# A minibinder against a Lotharella globosa phosphatase-domain protein

The target was a protein from Lotharella globosa containing a tyrosine-specific protein phosphatase domain. The sequence used may cover only one domain of it.

Target sequence: MLTVWHRPKTQHIFHLKESGVTMLITCQADREHAQAVGKECKRLGLKWVHVPLGGANLNRLKNREDMAKVITGLDQAYHLLKDGKEKALLHCAAGIHRTGICTYTLLRCSGEAKTRGEAMECIKAIRLHTHDGVRDWRINLAEEILIPLLSEKLSIDAPKQELVEIKDRKILAKLKSLERRGRAMPPSRK

Starting binder, 64 residues: MRRFVFARQERAVREALERFGLSSSVPGHAREFLGIVFLFNPDLSPEEARRILRDLEADADDDQ

Computed backbone of the complex, before any changes:
Amino acid sequence: MLTVWHRPKTQHIFHLKESGVTMLITCQADREHAQAVGKECKRLGLKWVHVPLGGANLNRLKNREDMAKVITGLDQAYHLLKDGKEKALLHCAAGIHRTGICTYTLLRCSGEAKTRGEAMECIKAIRLHTHDGVRDWRINLAEEILIPLLSEKLSIDAPKQELVEIKDRKILAKLKSLERRGRAMPPSRK
Amino acid sequence: MRRFVFARQERAVREALERFGLSSSVPGHAREFLGIVFLFNPDLSPEEARRILRDLEADADDDQ
């Protein structure tokens, strides 16, 4: 069972354990002190998975080593979740952008959601703020970058890409800026 | 094999509000957290729910 939220305060993680949560998935970079969550999980006997995303625009993924760590974290989460025995909380800072991208990627790669529409309905039922806030352009980035790389790591066929046209001029300018800084995808992704 | 069971957190938050008699004056993050706790522990008592809310409120004051 997978749910999502913003980053829990360290002292509140105990209540998650008492409720029956077995695992936290932290979608934050080391510079955001993600290891503090991991340390508390270890102290409480919870499993901890680190997906070291520094941001949901994926611009930090220019570095092959950083990309490999993100994909390794998603692979670990996938394998722990696939047996249906874990009760997991996946989070970032606000539980919206990075949380939305990672949850979408896991739903699509696992086949739990066969289409973009199904995955977005799952996210909406989980947390409305995450559904409303992740925005189509970030889901397009998950479709183009994360899903192919995770599918390769899992040795599965990638789900068919389902991109949505982005009409917002400010967002298009932002995406063009990210493209000019070089593509974030590592050469070994294929 | 589809073993990823997604959690209906939005439903659990609404059910927790009804079960524990919580008003919209309870902060949104506290309602969500209680909803998550209730989602995984449907046998949560009102006494436990109030204790959790007190812990959340105390720490919110420290953050401000």

The site comprised the target's N-terminal strand (Met1 to Val4), the adjoining Trp5 and the surfaces on either side. On one side lay the helix bearing His12, His15, Leu16 and Ser19. On the other lay Leu81, Leu106 and the stretch from Cys122 to Leu128. The binder met this site with an N-terminal loop and three helices.

All structures and binding effects described here were computed, and none of the binders was made or assayed. Each trial applied one or two swaps to the running best, which was initially the starting binder.

## Trial 1: I36L and F40Y

With I36L and F40Y, the design ranked far worse than the start. In binder helix 2, Leu36 touched target Thr3 and Trp5, as isoleucine had. Binder Tyr40 kept phenylalanine's contacts with target Met1, Thr3, Ser19, Val21 and Lys87, and added hydrogen bonds to the backbone of Thr3 and Ala88. Burying a hydroxyl may have cost more than those bonds repaid, but neither swap was tried alone.

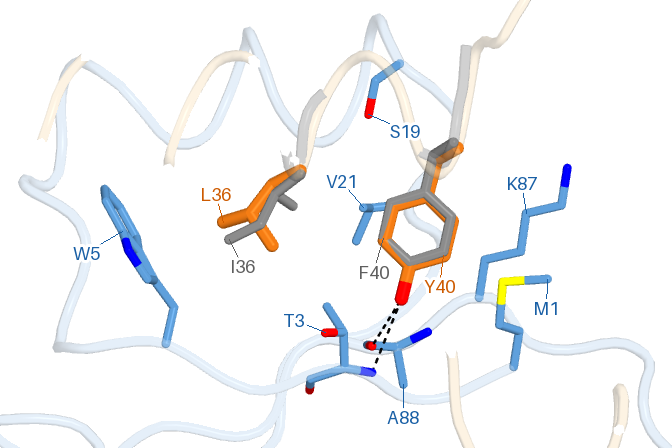
F40Y and I36L near target Met1, Thr3, Trp5 and Ala88, with old side chains gray, new ones orange and target residues blue. Throughout, dashed lines are the polar contacts of just the one model drawn; the text follows the consensus of the predictions, so the two can differ.

## Trial 2: R2P and I52H

The pair R2P and I52H was predicted to destabilize the complex. In the binder's loop, Arg2 had rested against target Gly111, whereas proline only grazed Lys82. In helix 3, binder Ile52 had lain against target His15, which histidine scarcely reached. Either loosening could have contributed.

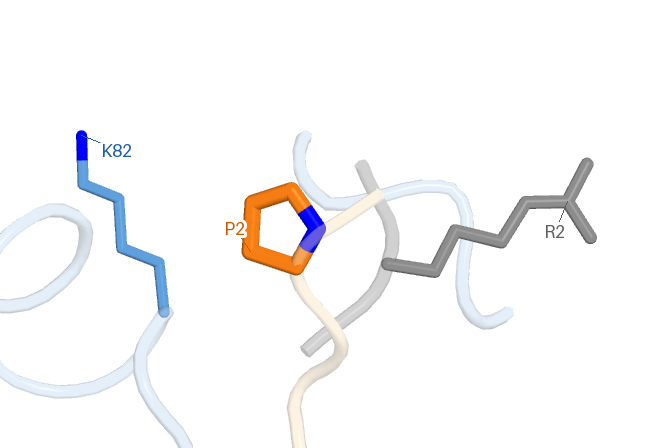
R2P beside target Lys82, with the old binder overlaid on the new pose.

## Trial 3: V5L and F33Y

The modelled interface deteriorated sharply with V5L and F33Y. Binder Leu5 touched target Met1 but lacked valine's backbone hydrogen bond to target Leu2. In helix 2, binder Tyr33 stayed among target Trp5, His12, His15 and Leu16 and added a bond to the His12 backbone. Weakened pairing with the target strand and an awkwardly buried hydroxyl were both plausible causes.

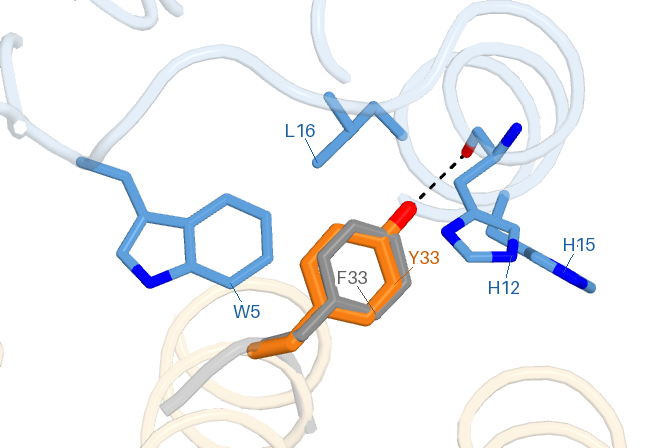
F33Y among target Trp5, His12, His15 and Leu16.

## Trial 4: F6I

The F6I design was predicted to bind better and became the running best. In the binder's loop, Phe6 had contacted target Ile126, while isoleucine reached Cys122 as well. A compact, branched side chain probably fitted this nonpolar patch better than a flat ring, although binder Ile36 lost touch with target Thr3.

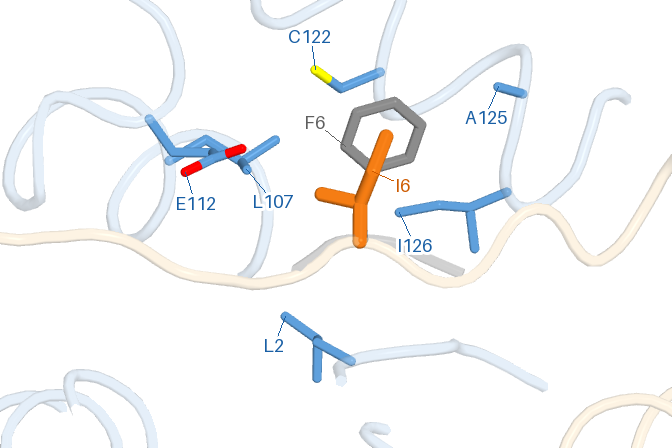
F6I with neighbouring target residues, including Cys122 and Ile126.

## Trial 5: R8S and L56F

By the model, R8S and L56F made binding less likely. Binder Arg8 had only brushed target Ala125, whereas serine hydrogen-bonded to its backbone. In helix 3, binder Phe56 kept leucine's contact with target His12 and added Trp5. However, binder Glu10 lost its backbone bonds to target Ala125 and Ile126, which may have outweighed these gains.

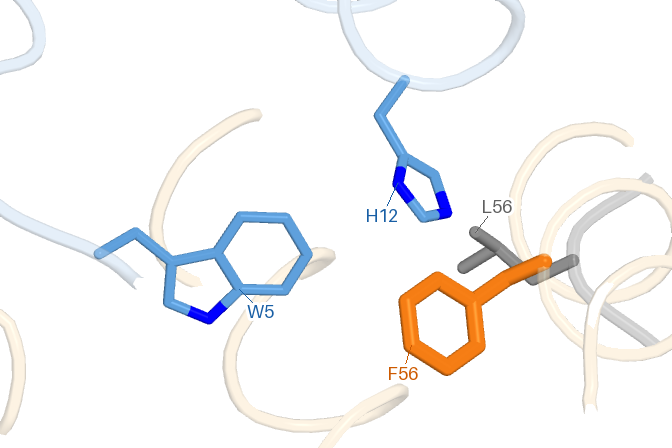
L56F beside target Trp5 and His12.

## Trial 6: F40V

On its own, F40V ranked worse. The binder's smaller valine retained target Met1, Ser19 and Val21 and picked up Gly20, but no longer reached Thr3 or Lys87. The phenyl ring apparently bridged the target's strands and neighbouring helix in a way that valine could not.

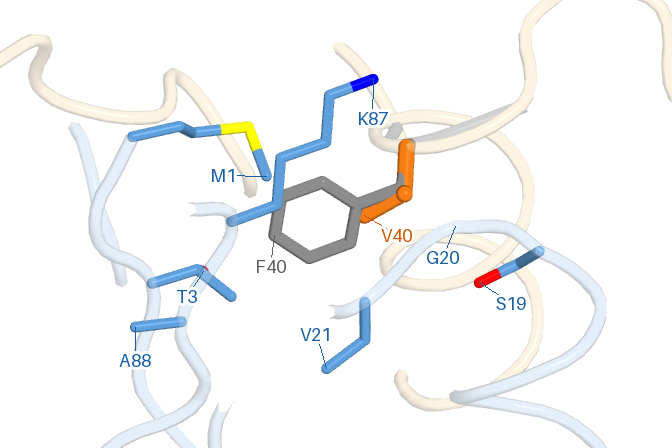
F40V among target Met1, Thr3, Ser19, Val21 and Lys87.

## Trial 7: R11E

R11E left predicted binding about the same. Neither arginine nor glutamate at this position in binder helix 1 made lasting contact with the target, which probably explained why reversing the charge mattered so little. The swap was not kept.

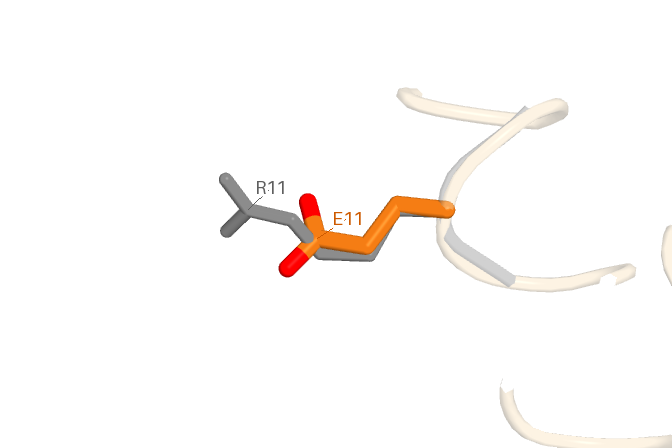
R11E, with no target residue near enough to be drawn.

## Trial 8: Q9I

Q9I was predicted to destabilize the complex severely. In helix 1, binder Gln9 had hydrogen-bonded to target Thr3 and the backbone of Val4, while its own backbone bonded to target Ala125. Isoleucine instead lay against target Ile126 and Arg127, and the backbone bond moved to Ile126. A hydrocarbon cannot replace an amide's hydrogen bonds, so the lost link to the target strand was the likely cause.

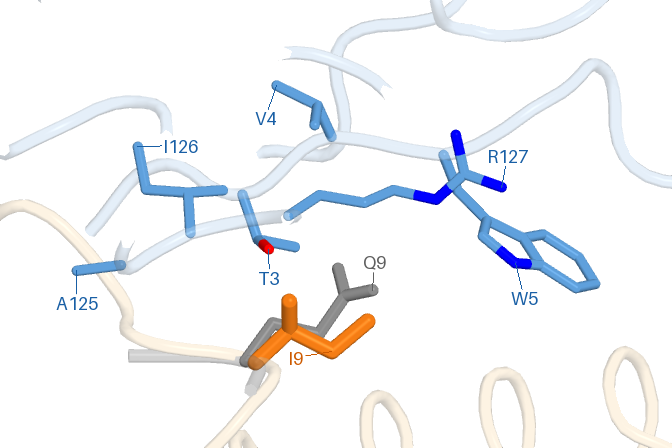
Q9I near target Thr3, Val4, Ala125, Ile126 and Arg127.

## Trial 9: H29E and F40V

Together, H29E and F40V ranked far worse. In helix 2, binder His29 had skimmed target Trp5 and His6, and glutamate settled against His6. Binder Val40 gave up the ring's contacts with target Met1, Thr3 and Lys87, and binder Glu10 lost its backbone bonds to target Ala125 and Ile126. The drop exceeded that for F40V alone, suggesting an added cost from H29E in this pairing.

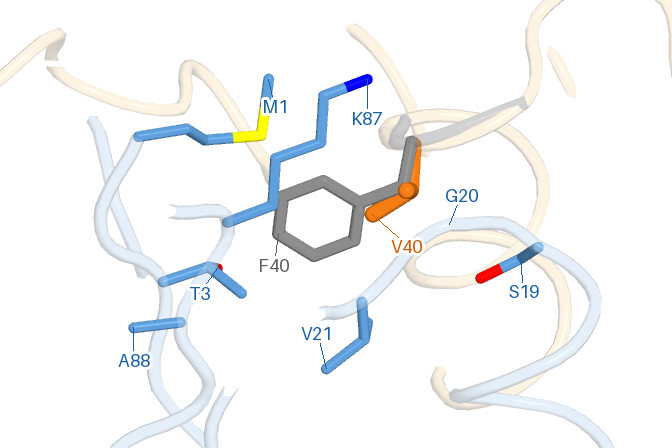
F40V with target Met1, Thr3, Ser19, Gly20, Val21 and Lys87.

## Trial 10: V37L

With V37L, the ranking was essentially unchanged. In helix 2, binder Val37 had touched target Ser19, and the longer leucine extended along the same target helix to His15 and Leu16. The wider contact brought no evident benefit, so the running best still carried only F6I.

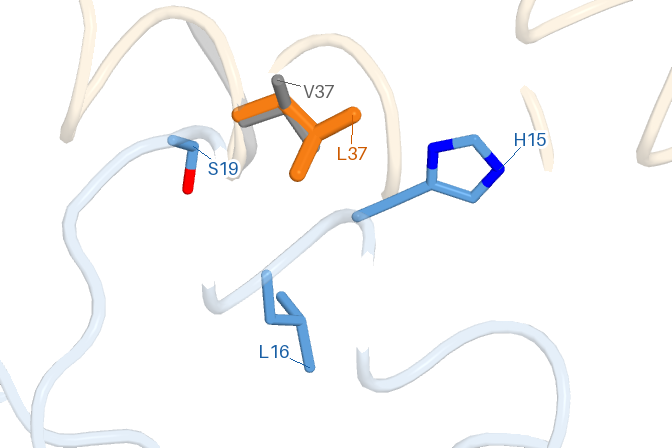
V37L alongside target His15, Leu16 and Ser19.

## Trial 11: E32M

The E32M design was predicted to bind far worse. In helix 2, binder Glu32 had formed a hydrogen bond with target Trp5 and a salt bridge with target Arg127. Methionine still lay against the tryptophan but made neither polar interaction, suggesting that the carboxylate mattered more than bulk.

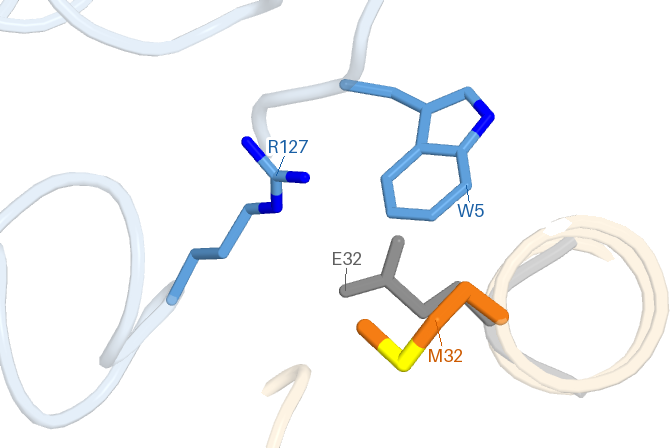
E32M beside target Trp5 and Arg127.

## Trial 12: A7G and V37L

The modelled interface improved with A7G and V37L, and both joined F6I in the running best. In the loop, binder Gly7 shed alanine's contacts with target Met1 and Thr3 but kept the backbone bond to Leu2. Binder Leu37 again spanned target His15, Leu16 and Ser19, and binder Arg3 gained a backbone bond to target Lys82.

Since V37L alone had been neutral, the gain seemed to need A7G, either by itself or in concert with the leucine. Glycine's flexibility may have let the loop settle more comfortably.

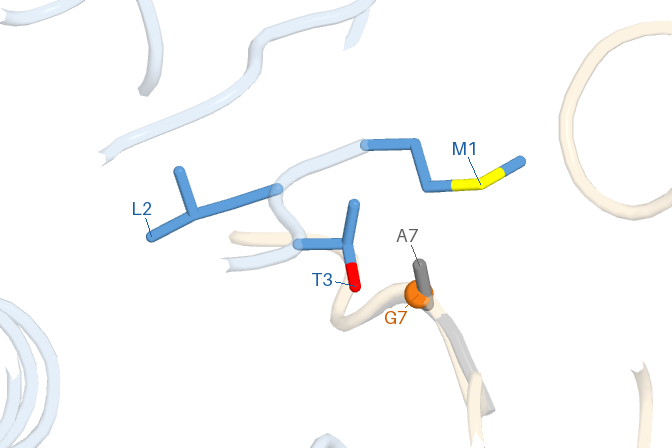
A7G next to target Met1, Leu2 and Thr3.

## Trial 13: R8S and F40V

Combining R8S with F40V made the design much less likely to bind, by the model. Binder Ser8 again bonded to the backbone of target Ala125, which arginine had hardly reached, while binder Glu10 lost its own backbone bond to that residue. Binder Val40 made a backbone hydrogen bond to target Lys87 but lacked the ring's packing against Thr3 and Lys87. Disturbing both regions may have compounded the cost.

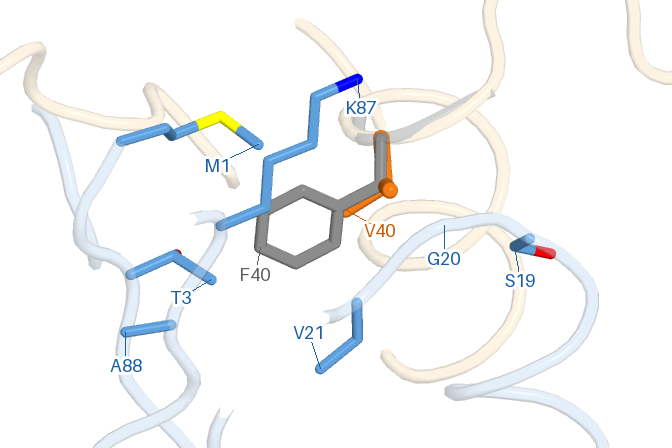
F40V near target Thr3, Ser19, Gly20, Val21 and Lys87.

## Trial 14: Q9I

Applied to the updated running best, Q9I ranked worse. Binder Ile9 again lay against target Ile126 and Arg127 and lost glutamine's hydrogen bonds to Thr3 and Val4. A loss in both backgrounds strengthened the inference that this position needed a polar link to the strand.

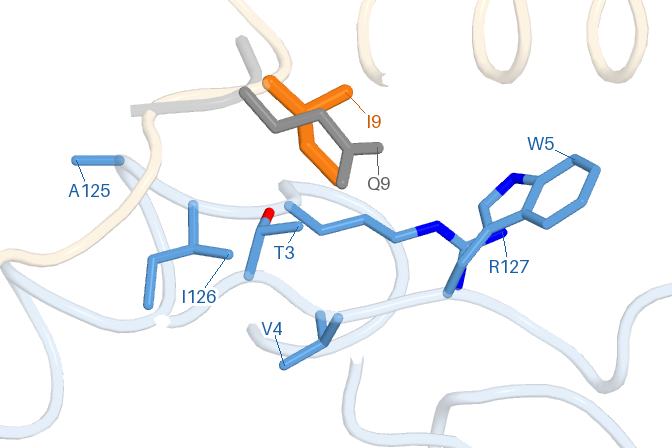
Q9I with target Thr3 to Trp5 and Ala125 to Arg127.

## Trial 15: F4R

After F4R, the modelled interface deteriorated greatly. In the loop, binder Phe4 had nestled among target Leu2, Leu81, Leu106, Leu107, Ser110 and Glu112. Arginine found no stable partner, and binder Arg3 lost its backbone bond to target Lys82. This leucine-rich pocket probably could not compensate for stripping water from a charged group.

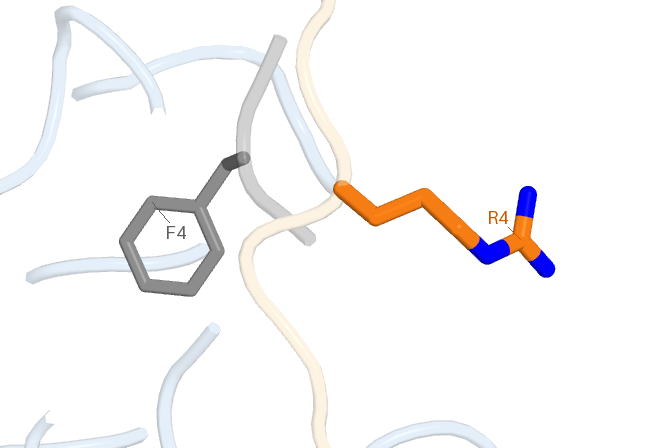
F4R, with the old binder overlaid on the new pose and no target residue near enough to be drawn.

## Trial 16: D59A

D59A left the design about as likely to bind, by the model, and was not carried forward. In helix 3, binder Asp59 had touched target Gln11 and hydrogen-bonded to His12, whereas alanine made only glancing contact. The bond may have been worth little in competition with water, or a new salt bridge from binder Arg3 to target Glu112 may have offset its loss.

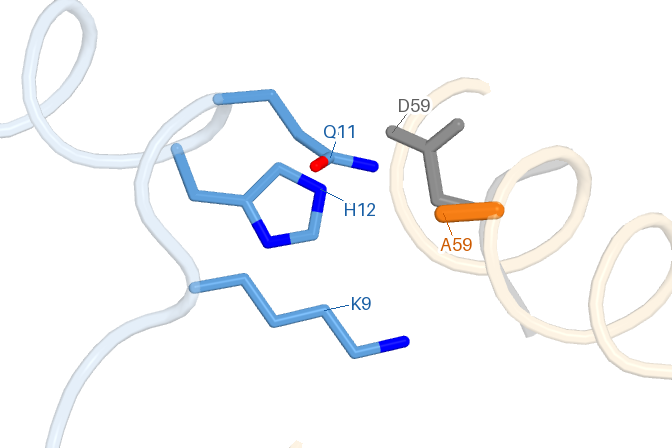
D59A near target Lys9, Gln11 and His12.

## Trial 17: F40V and L56F

The design with F40V and L56F was predicted to bind worse. Binder Val40 rested only against target Gly20 and Val21, with a backbone bond to Lys87, and lacked the ring's contacts with Met1, Thr3 and Ser19. Binder Phe56 added target Trp5 to leucine's contact with His12, but this apparently did not make up for the missing ring at position 40.

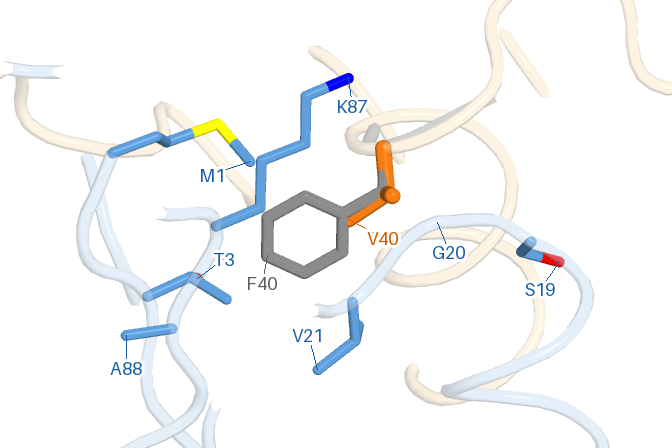
F40V with target Met1, Thr3, Gly20, Val21 and Lys87.

## The final design

The best design overall came from trial 12. It carried F6I, A7G and V37L and ranked far better than the start, with a confidently predicted interface.

Final binder: MRRFVIGRQERAVREALERFGLSSSVPGHAREFLGILFLFNPDLSPEEARRILRDLEADADDDQ

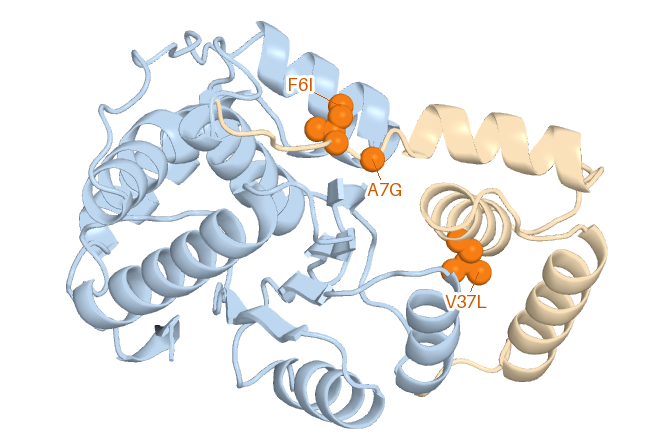
The whole final complex, with the target pale blue, the binder pale orange and side chains that differ from the start shown as orange spheres.

## What the target wanted from a binder

The predictions favored nonpolar anchors on either side of the target's N-terminal strand: binder Phe4 in the leucine-rich pocket, and binder Phe40 among target Met1, Thr3, Ser19, Val21 and Lys87. Between them they favored specific polar groups, namely the amide of binder Gln9 for target Thr3 and Val4, and the carboxylate of binder Glu32 for target Trp5 and Arg127.

In the binder's loop, the favored arrangement kept the backbone paired with target Leu2 and placed a branched Ile6 against target Cys122 and Ile126. Binder Gly7 was favored in combination with Leu37, while binder positions 11 and 59 tolerated the swaps tried.

The predictions argued against arginine at binder position 4 and against the nonpolar replacements tried at 9 and 32. Every design with valine at 40 ranked worse. So did those that gained hydrogen bonds through binder Ser8, Tyr33 or Tyr40, although each of these came with another swap. An added contact was not in itself a sign of better predicted binding.